The target was a TIGR03086 family protein from Streptosporangiales.

Target sequence: MDDRPILRSLGITLEAWRALMDRLTAADLVLATPNPGWDVADVIGHSIAVTRKFAAFAAGATDRPRTPEHGLIGDDHRTAFDDAAAEALAAWRGADPRRQCHLPTFPAELAAGINLIDLLAHGWDIRQATGAAFHCPDEVWSAGLDAARRTVGEHRSPEHYAPELPVEPDASAETRFLRYLGRQAVHVW

Starting minibinder sequence: MKHKMKPETRKRYDEMLKKLKEAIKESGSPKYAILYALLRAASDEGYSDAQIDSAIDVIEFLID

Folding the sequences together gives this model.
């Protein structure tokens, strides 16, 4: 389980997020991000909610739970994220990768991939907004790109994904991931 | 779209697609676009009404 590239990459990304949370101040939380209408606090709350929902899915939850932390980071964004990350790591370590929602194209590994893509994209959004360091190894960005590409098979409609932006032949793994999602840097940090 | 959905499943499917499409416009989170594509793919591959209903249940769980 833990030696699977997607789960290892998710773990590394959760740690990069913990470091990012430690760098942010209260003043940072109200800064606007590249997501229209979302400040940094909104992005953090969203990614916490995603991380907790996908962890619950990995742990075998079948009910649609009430989610009192919708868009909320409480009084301490660091603790809120630490708690979500710990829950996610525990859930994914114990997950059966063949456990499915009875949809053959939505295995547990795909759900982990969606969580990885979300954290990478939004970690970058926070870095764009604040300048706070957010760095992942090239292999993690490549795993995110691979996960994103696997969701756009020939049976999926390309018009519902952001158009891939062009990349130079020597572009970094991070740049390739971001361009695939249609994200373009406003600031180079 | 290899088979016709029952009217009730079609209604749920159309409402979920609408919800995801609006979330794509409002959010910038890649998860909504991915989930939209997966639900569309399931329909295009001719999954049964039960499989479509189950996919919708999972998607509702993940975006709630």
């Amino acid at each position: 389980m833990d030696d699977r590239p997607i789960l290892r990459s998710l773990g590394i990304t959760l740690e990069a997020w913990r470091a990012l949370m430690d760098r942010l101040t209260a003043a940072d939380l109200v800064l606007a991000t590249p997501n229209p209408g979302w400040d940094v606090a909104d992005v953090i709350g969203h990614s916490i909610a995603v991380t907790r929902k996908f962890a619950a899915f990995a742990a075998g939850a079948t009910d649609r739970p009430r989610t009192p932390e919708h868009g909320l980071i409480g009084d301490d964004h660091r603790t809120a994220f630490d708690d979500a990350a710990a829950e996610a790591l525990a859930a994914w370590r114990g997950a059966d990768p063949r456990r499915q929602c009875h949809l053959p194209t939505f295995p547990a590994e795909l759900a982990a991939g969606i969580n990885l893509i979300d954290l990478l994209a939004h970690g970058w959004d926070i870095r764009q907004a604040t300048g706070a360091a957010f760095h992942c190894p090239d292999e993690v960005w490549s795993a995110g790109l691979d996960a994103a590409r696997r969701t756009v098979g020939e049976h999926r409609s390309p018009e519902h994904y952001a158009p891939e932006l062009p990349v130079e032949p020597d572009a970094s793994a991070e740049t390739r991931f971001l361009r695939y999602l249609g994200r373009q840097a406003v600031h180079v940090w | 779209m290899k088979h016709k959905m029952k009217p009730e499943t079609r209604k749920r499917y159309d409402e979920m697609l609408k919800k995801l499409k609006e979330a794509i416009k409002e959010s910038g989170s890649p998860k909504y676009a991915i989930l939209y594509a997966l639900l569309r793919a399931a329909s295009d591959e001719g999954y049964s009404d039960a499989q479509i209903d189950s996919a919708i249940d999972v998607i509702e769980f993940l975006i709630d």

All structures and binding outcomes described here were predicted by computation, and none was measured in an experiment.

The first variant combined K18A, L38V and S54Q and gave a large predicted gain over the starting binder. In binder helix 2, L38 had rested against target L110, whereas the shorter, branched valine also met T105 and F106. In helix 3, S54 had only grazed target H102, and the longer glutamine lay against target L103. Position 18 in helix 1 made no lasting contact in either form. The gain probably came from the closer fit at 38 or 54, although neither edit was isolated. This variant became the working design.

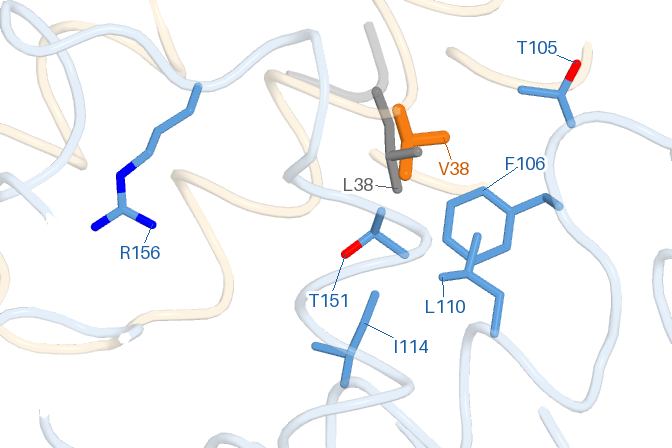
Binder edit L38V beside target T105, F106 and L110, with the old side chain in gray, the new one in orange and target residues in blue. Each close-up shows one of several predicted models, with close polar atoms joined by dashes; the discussion ignores those that don't recur across predictions.

With K31M, A33P and V58A added, the binder was predicted to bind better. In helix 2, methionine kept the contact of K31 with target V50 and also reached F54, plausibly because an uncharged chain suited these nonpolar residues. Binder P33 sat against target Y161 as alanine had, and A58 in helix 3 still met target F57 and F106 despite its smaller size. All three edits were carried forward, their separate contributions unresolved.

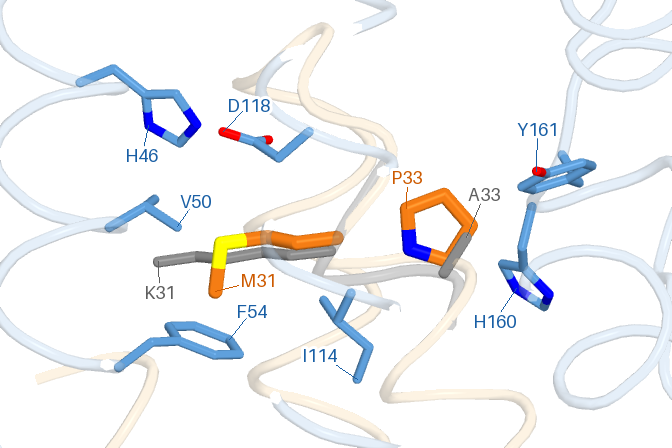
Binder edits K31M and A33P with target V50, F54, I114, H160 and Y161.

A55V and D64N together brought a predicted gain. In helix 3, valine turned a marginal contact with target T105 into steady packing. At the binder's C-terminus, D64 had only brushed target K53, whereas N64 hydrogen-bonded to the backbone of target R64 and P65 and paired its own backbone with that of T67. The backbone of binder I63 also gained a hydrogen bond to target K53. Either the anchored tail or the added packing could have helped, and both edits entered the working design.

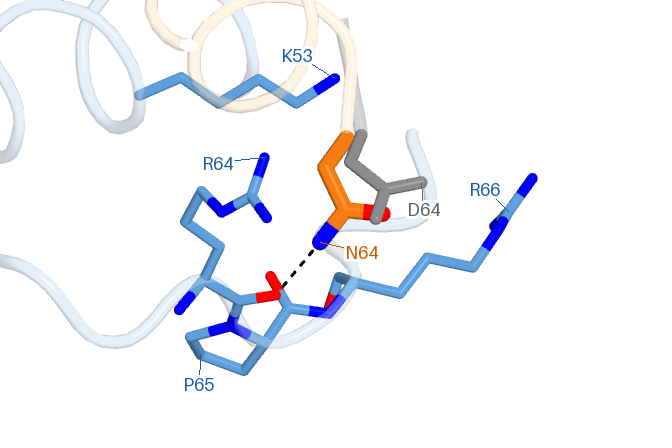
Binder edit D64N with target K53, R64, P65 and R66.

The combination of I34L, A41E and V55I was predicted to be tolerated, with no clear change in binding. In helix 2, L34 occupied the same patch as its isomer, formed by target I114, I117 and T151. Binder E41 added a hydrogen bond to the existing contact with target H155, which binder R40 now also met, and I55 stayed on target T105. The extra contacts gave no net advantage, so the working design was unchanged.

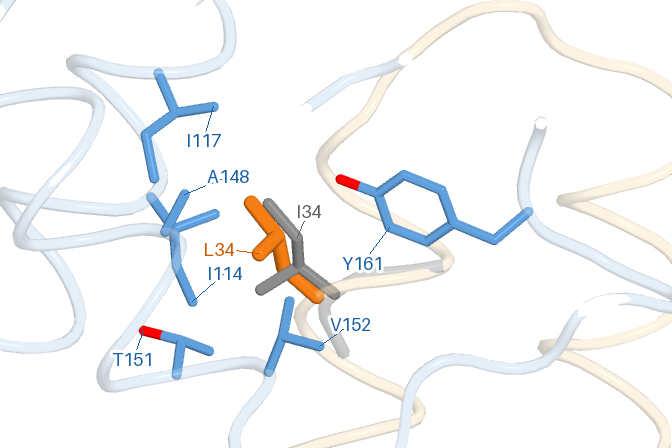
Binder edit I34L with target I114, I117 and T151.

A large predicted loss followed P30N, F61D and I63W. The binder adopted a different pose. P30, at the start of helix 2, had nestled against target I117, D118 and A121, but N30 hydrogen-bonded to target Y180 instead. In helix 3, F61 had covered target A56, F57, A61, T62 and R64, whereas D61 formed polar bonds with target H46, K53 and T67. Binder W63 lost the backbone bond to K53 and only skimmed target W38. Removing nonpolar anchors probably unseated the binder, and the variant was discarded.

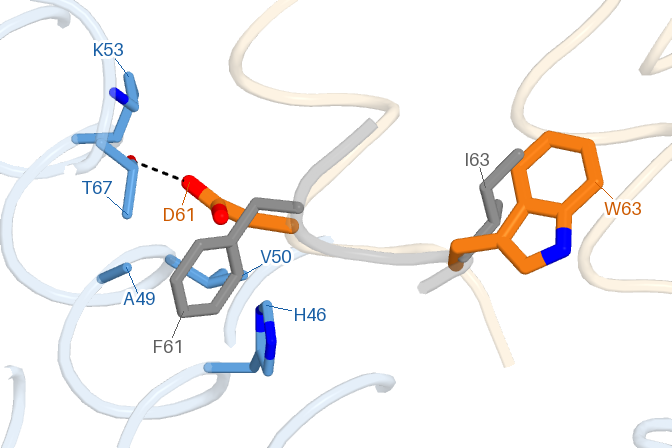
Binder edits F61D and I63W with target H46, K53 and T67, the old binder laid onto the new pose.

The variant carrying S29P, A37G and R40K was predicted to bind worse than the working design. In the loop before helix 2, S29 had hydrogen-bonded to target H46 and D118. Proline, which has no hydroxyl, merely lay against target W38, H46 and H122. Binder G37 gave up alanine's packing against target V152 and H155, and K40 lost a faint contact with H155. The missing hydrogen bonds and the thinner packing were both plausible causes.

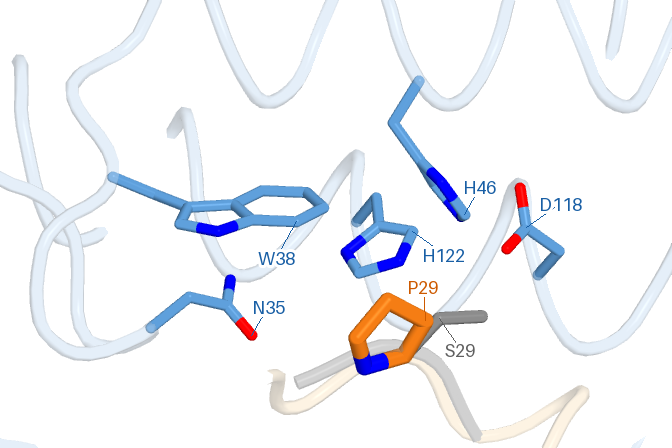
Binder edit S29P with target W38, H46, D118 and H122.

G28Q, Q51T and A58L were predicted to be severely damaging as a set. Binder Q28 kept the backbone bond to target R183 and reached N35 and P36, but its neighbours S27, S29 and P30 lost packing against target W38, H46 and D118, respectively. This suggested that the loop fitted best with a flexible glycine. In helix 3, T51 lost glutamine's contact with target T105, while L58 placed more bulk against the same target residues as alanine, F57 and F106.

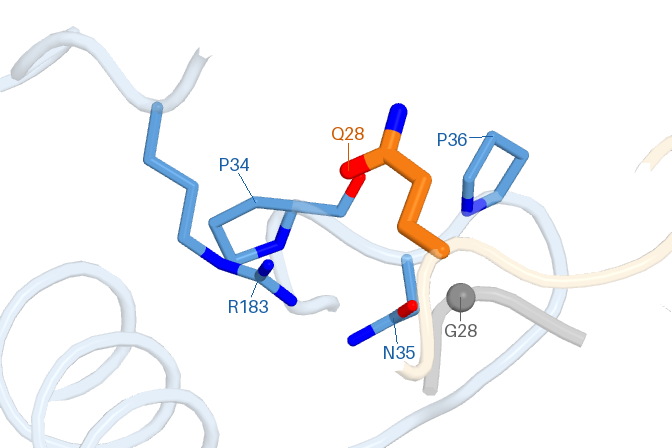
Binder edit G28Q with target N35, P36 and R183.

Introducing G28M, I59Y and L62E produced a large predicted loss. The complex could not be modelled reliably, so the new contacts were unknown. In the working design, G28 bonded to target R183 through its backbone, I59 lay at the edge of target F106, and L62 in helix 3 sat among target F54, F57 and F106. A carboxylate would probably be costly in that aromatic cluster, although L62E was not tested alone.

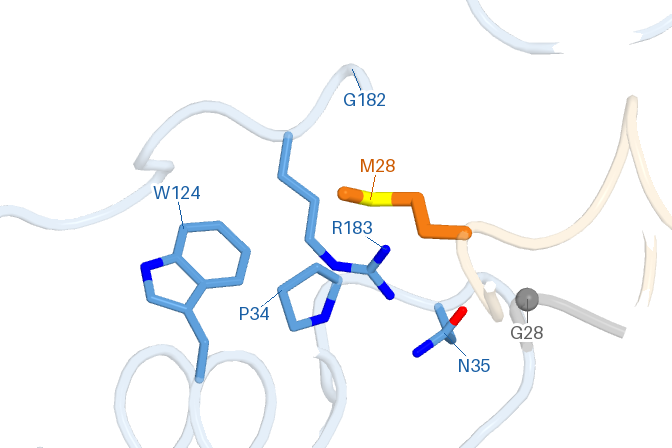
Binder edit G28M with target N35, W124, G182 and R183.

With P30F, E45N and V55L, the binder was predicted to bind far worse. F30 kept proline's contact with target A121 but exchanged I117 and D118 for H122, Y161, L181 and R183. Beside it, binder S29 lost its hydrogen bond to target D118 and binder M31 left target V50, suggesting that the ring was too large for the site. Binder L55 moved from target T105 to F106, and N45 lost a glancing contact with target H155.

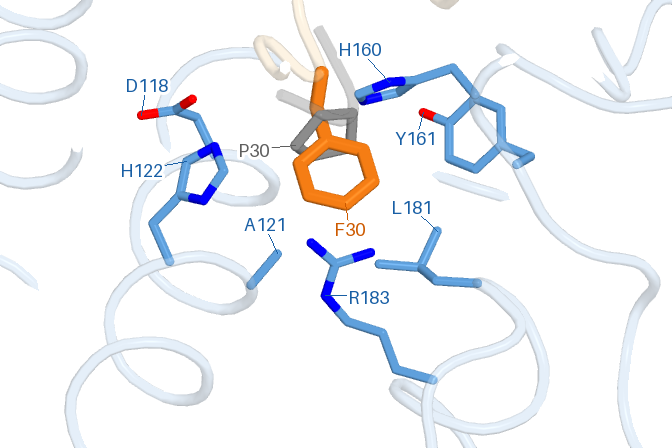
Binder edit P30F with target D118, A121, H122, Y161, L181 and R183.

K21R, Y32W and Q54S led to a predicted loss. In helix 1, R21 gained a contact with target H160, while W32 in helix 2 remained as peripheral as the tyrosine. Returning binder position 54 to serine reduced the packing against target L103 to a light touch, consistent with a benefit from glutamine's reach. However, binder P30 and A37 also lost contact with target D118 and V152, respectively, so the cause remained uncertain.

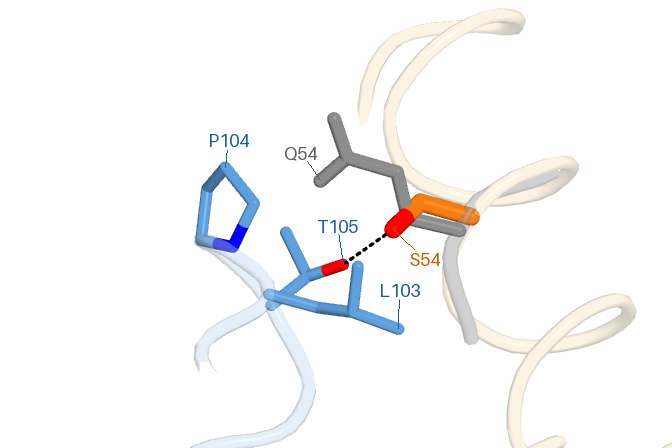
Binder edit Q54S with target L103, P104 and T105.

The edits A41I, Y47H and V55H were predicted to be damaging. Binder Y47, in the loop between helices 2 and 3, had leaned on target T105, and the smaller histidine made no lasting contact. Binder I41 and H55 kept their predecessors' target partners, H155 and T105. Poorer nonpolar coverage of T105 was one possible explanation.

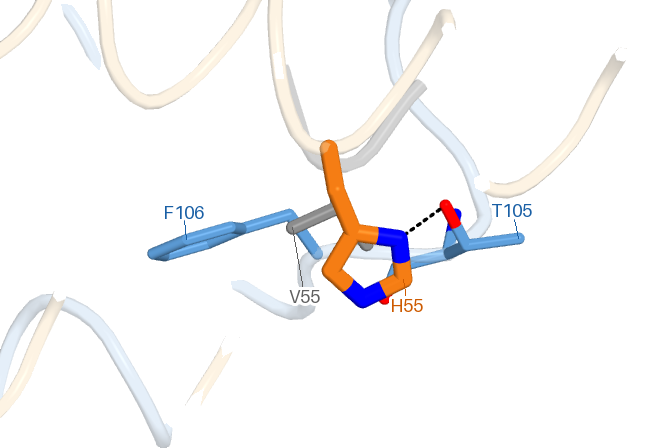
Binder edit V55H with target T105 and F106.

Predicted binding was essentially unchanged by K25R, S27T and V55I. Position 25 in helix 1 stayed clear of the target, loop residue T27 met target W38 as serine had, and I55 again rested on target T105. Small additions in packing elsewhere accompanied the loss of the bond between binder I63 and target K53. Each edit preserved the character of its side chain, which probably explained the tolerance, and none was carried forward.

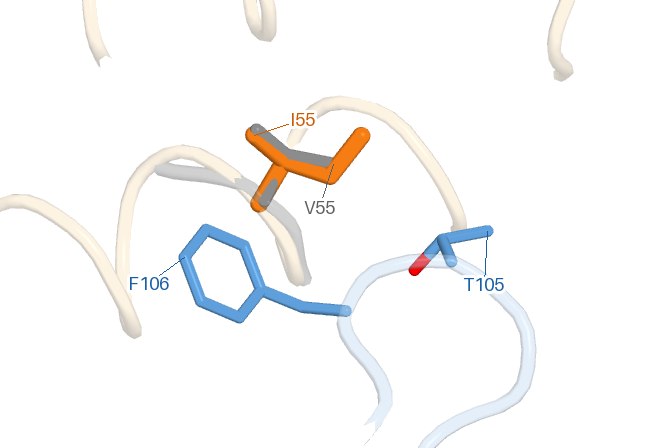
Binder edit V55I with target T105 and F106.

The variant with L35G, A37G and N64K was predicted to bind far worse, and no dependable placement on the target emerged. The edits removed the side chains that had met target F106 (from L35) and target V152 and H155 (from A37), and replaced the asparagine that had bonded to the target backbone. Two glycines might also have destabilized helix 2, while a terminal lysine could have been repelled by target K53, R64 and R66.

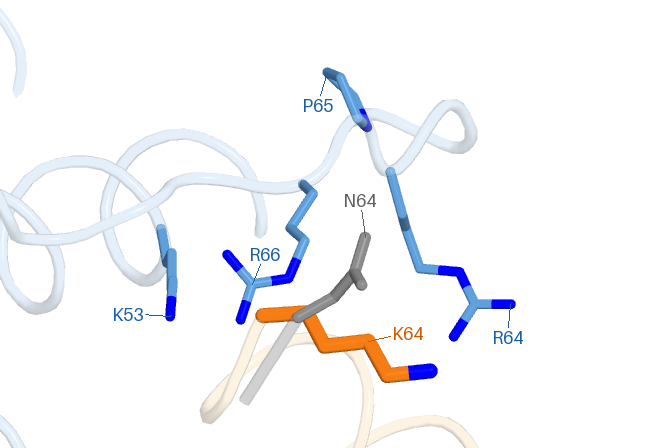
Binder edit N64K with target K53, R64, P65 and R66, the variant laid onto the earlier design's pose.

I24N, A37G and D44F gave a large predicted loss. Binder G37 again lost its hold on target V152 and H155, and the adjacent V38 parted from target F106. Binder F44 met target H155 just as aspartate had. In helix 1, I24 had made no lasting target contact and N24 only approached target H160. The contact changes were modest for so large a loss, which might partly have reflected a weakened binder fold.

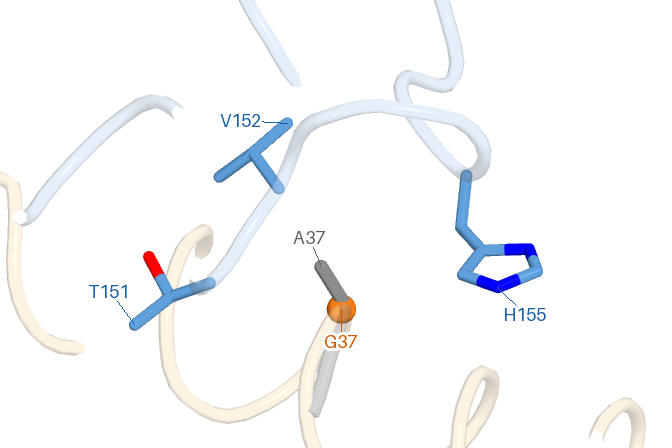
Binder edit A37G with target T151, V152 and H155.

Together, E26F, E45Q and D57Y were predicted to be neutral. In helix 3, Y57 lay against target R64, which aspartate had scarcely reached. Binder F26 stayed at the fringe of target W38, and Q45 lost a faint contact with target H155. Elsewhere, binder V38 gained target T151 and binder I63 lost its bond to target K53. These peripheral positions appeared to accept new chemistry without benefit, and the working design was retained.

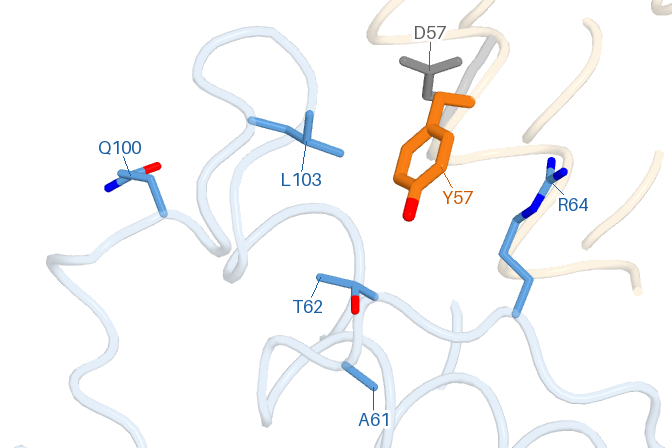
Binder edit D57Y with target A61, T62, R64 and L103.

Combining L35Y, A41L and L62K was predicted to be highly damaging, and left the binder's position unresolved. L35 and L62 had both contacted target F106, with L62 also meeting target F54 and F57, while A41 had faced target H155. Charges of both signs at binder position 62 had now accompanied the loss of a reliable pose. This supported a need for a nonpolar residue there, though the larger side chains at 35 and 41 could have contributed.

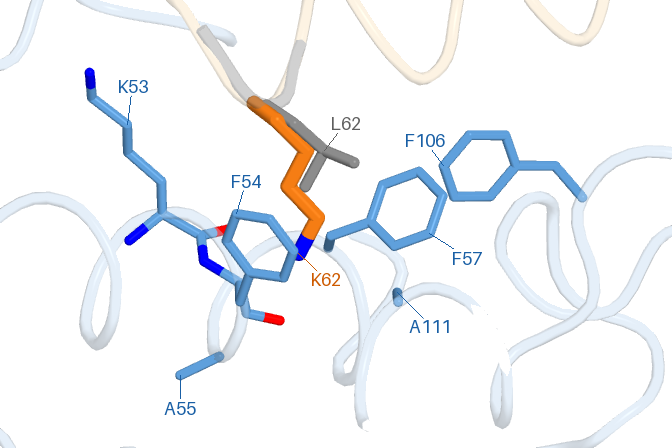
Binder edit L62K with target F54, F57 and F106, the variant laid onto the earlier design's pose.

For S27V, D57Q and I63Q, the outcome was a large predicted loss. Binder V27 still met target W38, and Q63 kept the backbone bond to target K53. Only a weak contact between binder position 57 and target R64 and the packing of binder P30 against target D118 disappeared. The contacts did not account for a loss of this size.

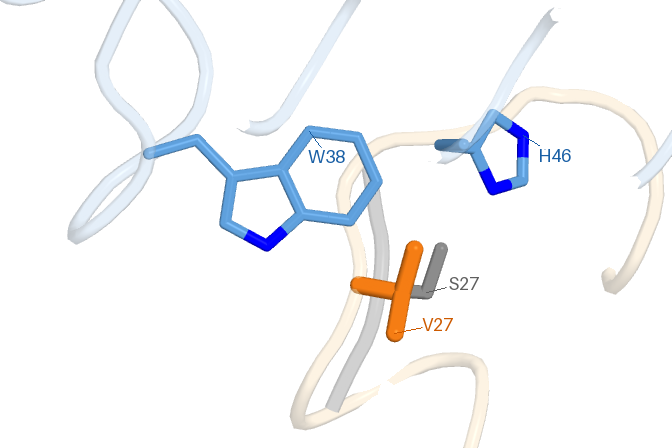
Binder edit S27V with target W38 and H46.

A variant bearing I34W, A41H and A58F was predicted to bind far worse than the working design. Each new side chain added contacts: W34 extended to target A147, A148 and V152, H41 hydrogen-bonded to target H155, and F58 reached target F54 and L103. Yet binder M31, L35 and F61 lost their contacts with target F54, F106 and A56, respectively. The large rings probably made room for themselves by displacing their neighbours.

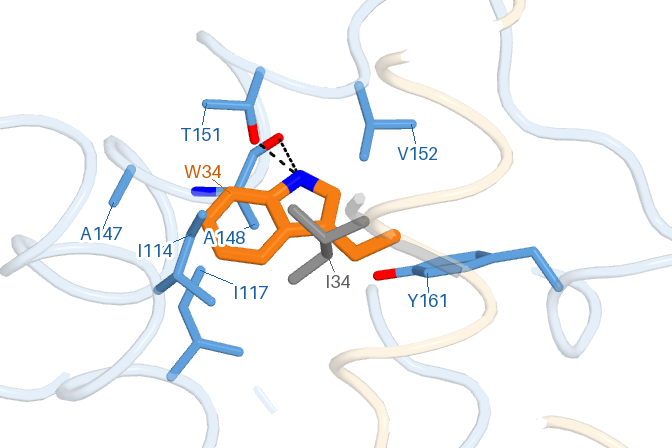
Binder edit I34W with target I114, I117, A147, A148, T151 and V152.

The best design overall was the third variant, which carried K18A, K31M, A33P, L38V, S54Q, A55V, V58A and D64N and was predicted to bind far better than the starting binder.

Final sequence: MKHKMKPETRKRYDEMLAKLKEAIKESGSPMYPILYAVLRAASDEGYSDAQIDQVIDAIEFLIN

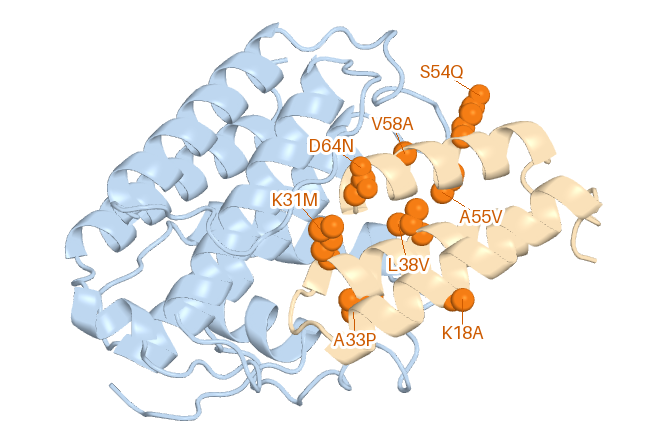
The whole final complex, with the target in pale blue, the binder in pale orange and side chains that differ from the start as orange spheres.

Because edits always came in groups, preferences at single positions remained inferences. The predictions favored a compact turn into binder helix 2, with G28 bonding through its backbone to target R183, S29 hydrogen-bonding to target H46 and D118, and P30 fitting against target I117, D118 and A121. Along that helix they favored moderately sized nonpolar side chains: M31 on target V50 and F54, isoleucine or leucine at 34 on target I114, I117 and T151, and L35 and V38 around target F106. Smaller residues completed this face, with P33 on target H160 and Y161 and A37 on target V152 and H155.

In the rest of the binder, the predictions favored Q54 against target L103, and Y47 together with valine or isoleucine at 55 against target T105. A small A58 and nonpolar F61 and L62 suited the aromatic patch around target F57, and a terminal asparagine supplied hydrogen bonds to the target backbone. The changes to avoid, all associated with predicted losses, were replacement of binder residues 28 to 30, glycine within helix 2, charge at 61 or 62, and added bulk at 34 or 58, even where that bulk made new contacts.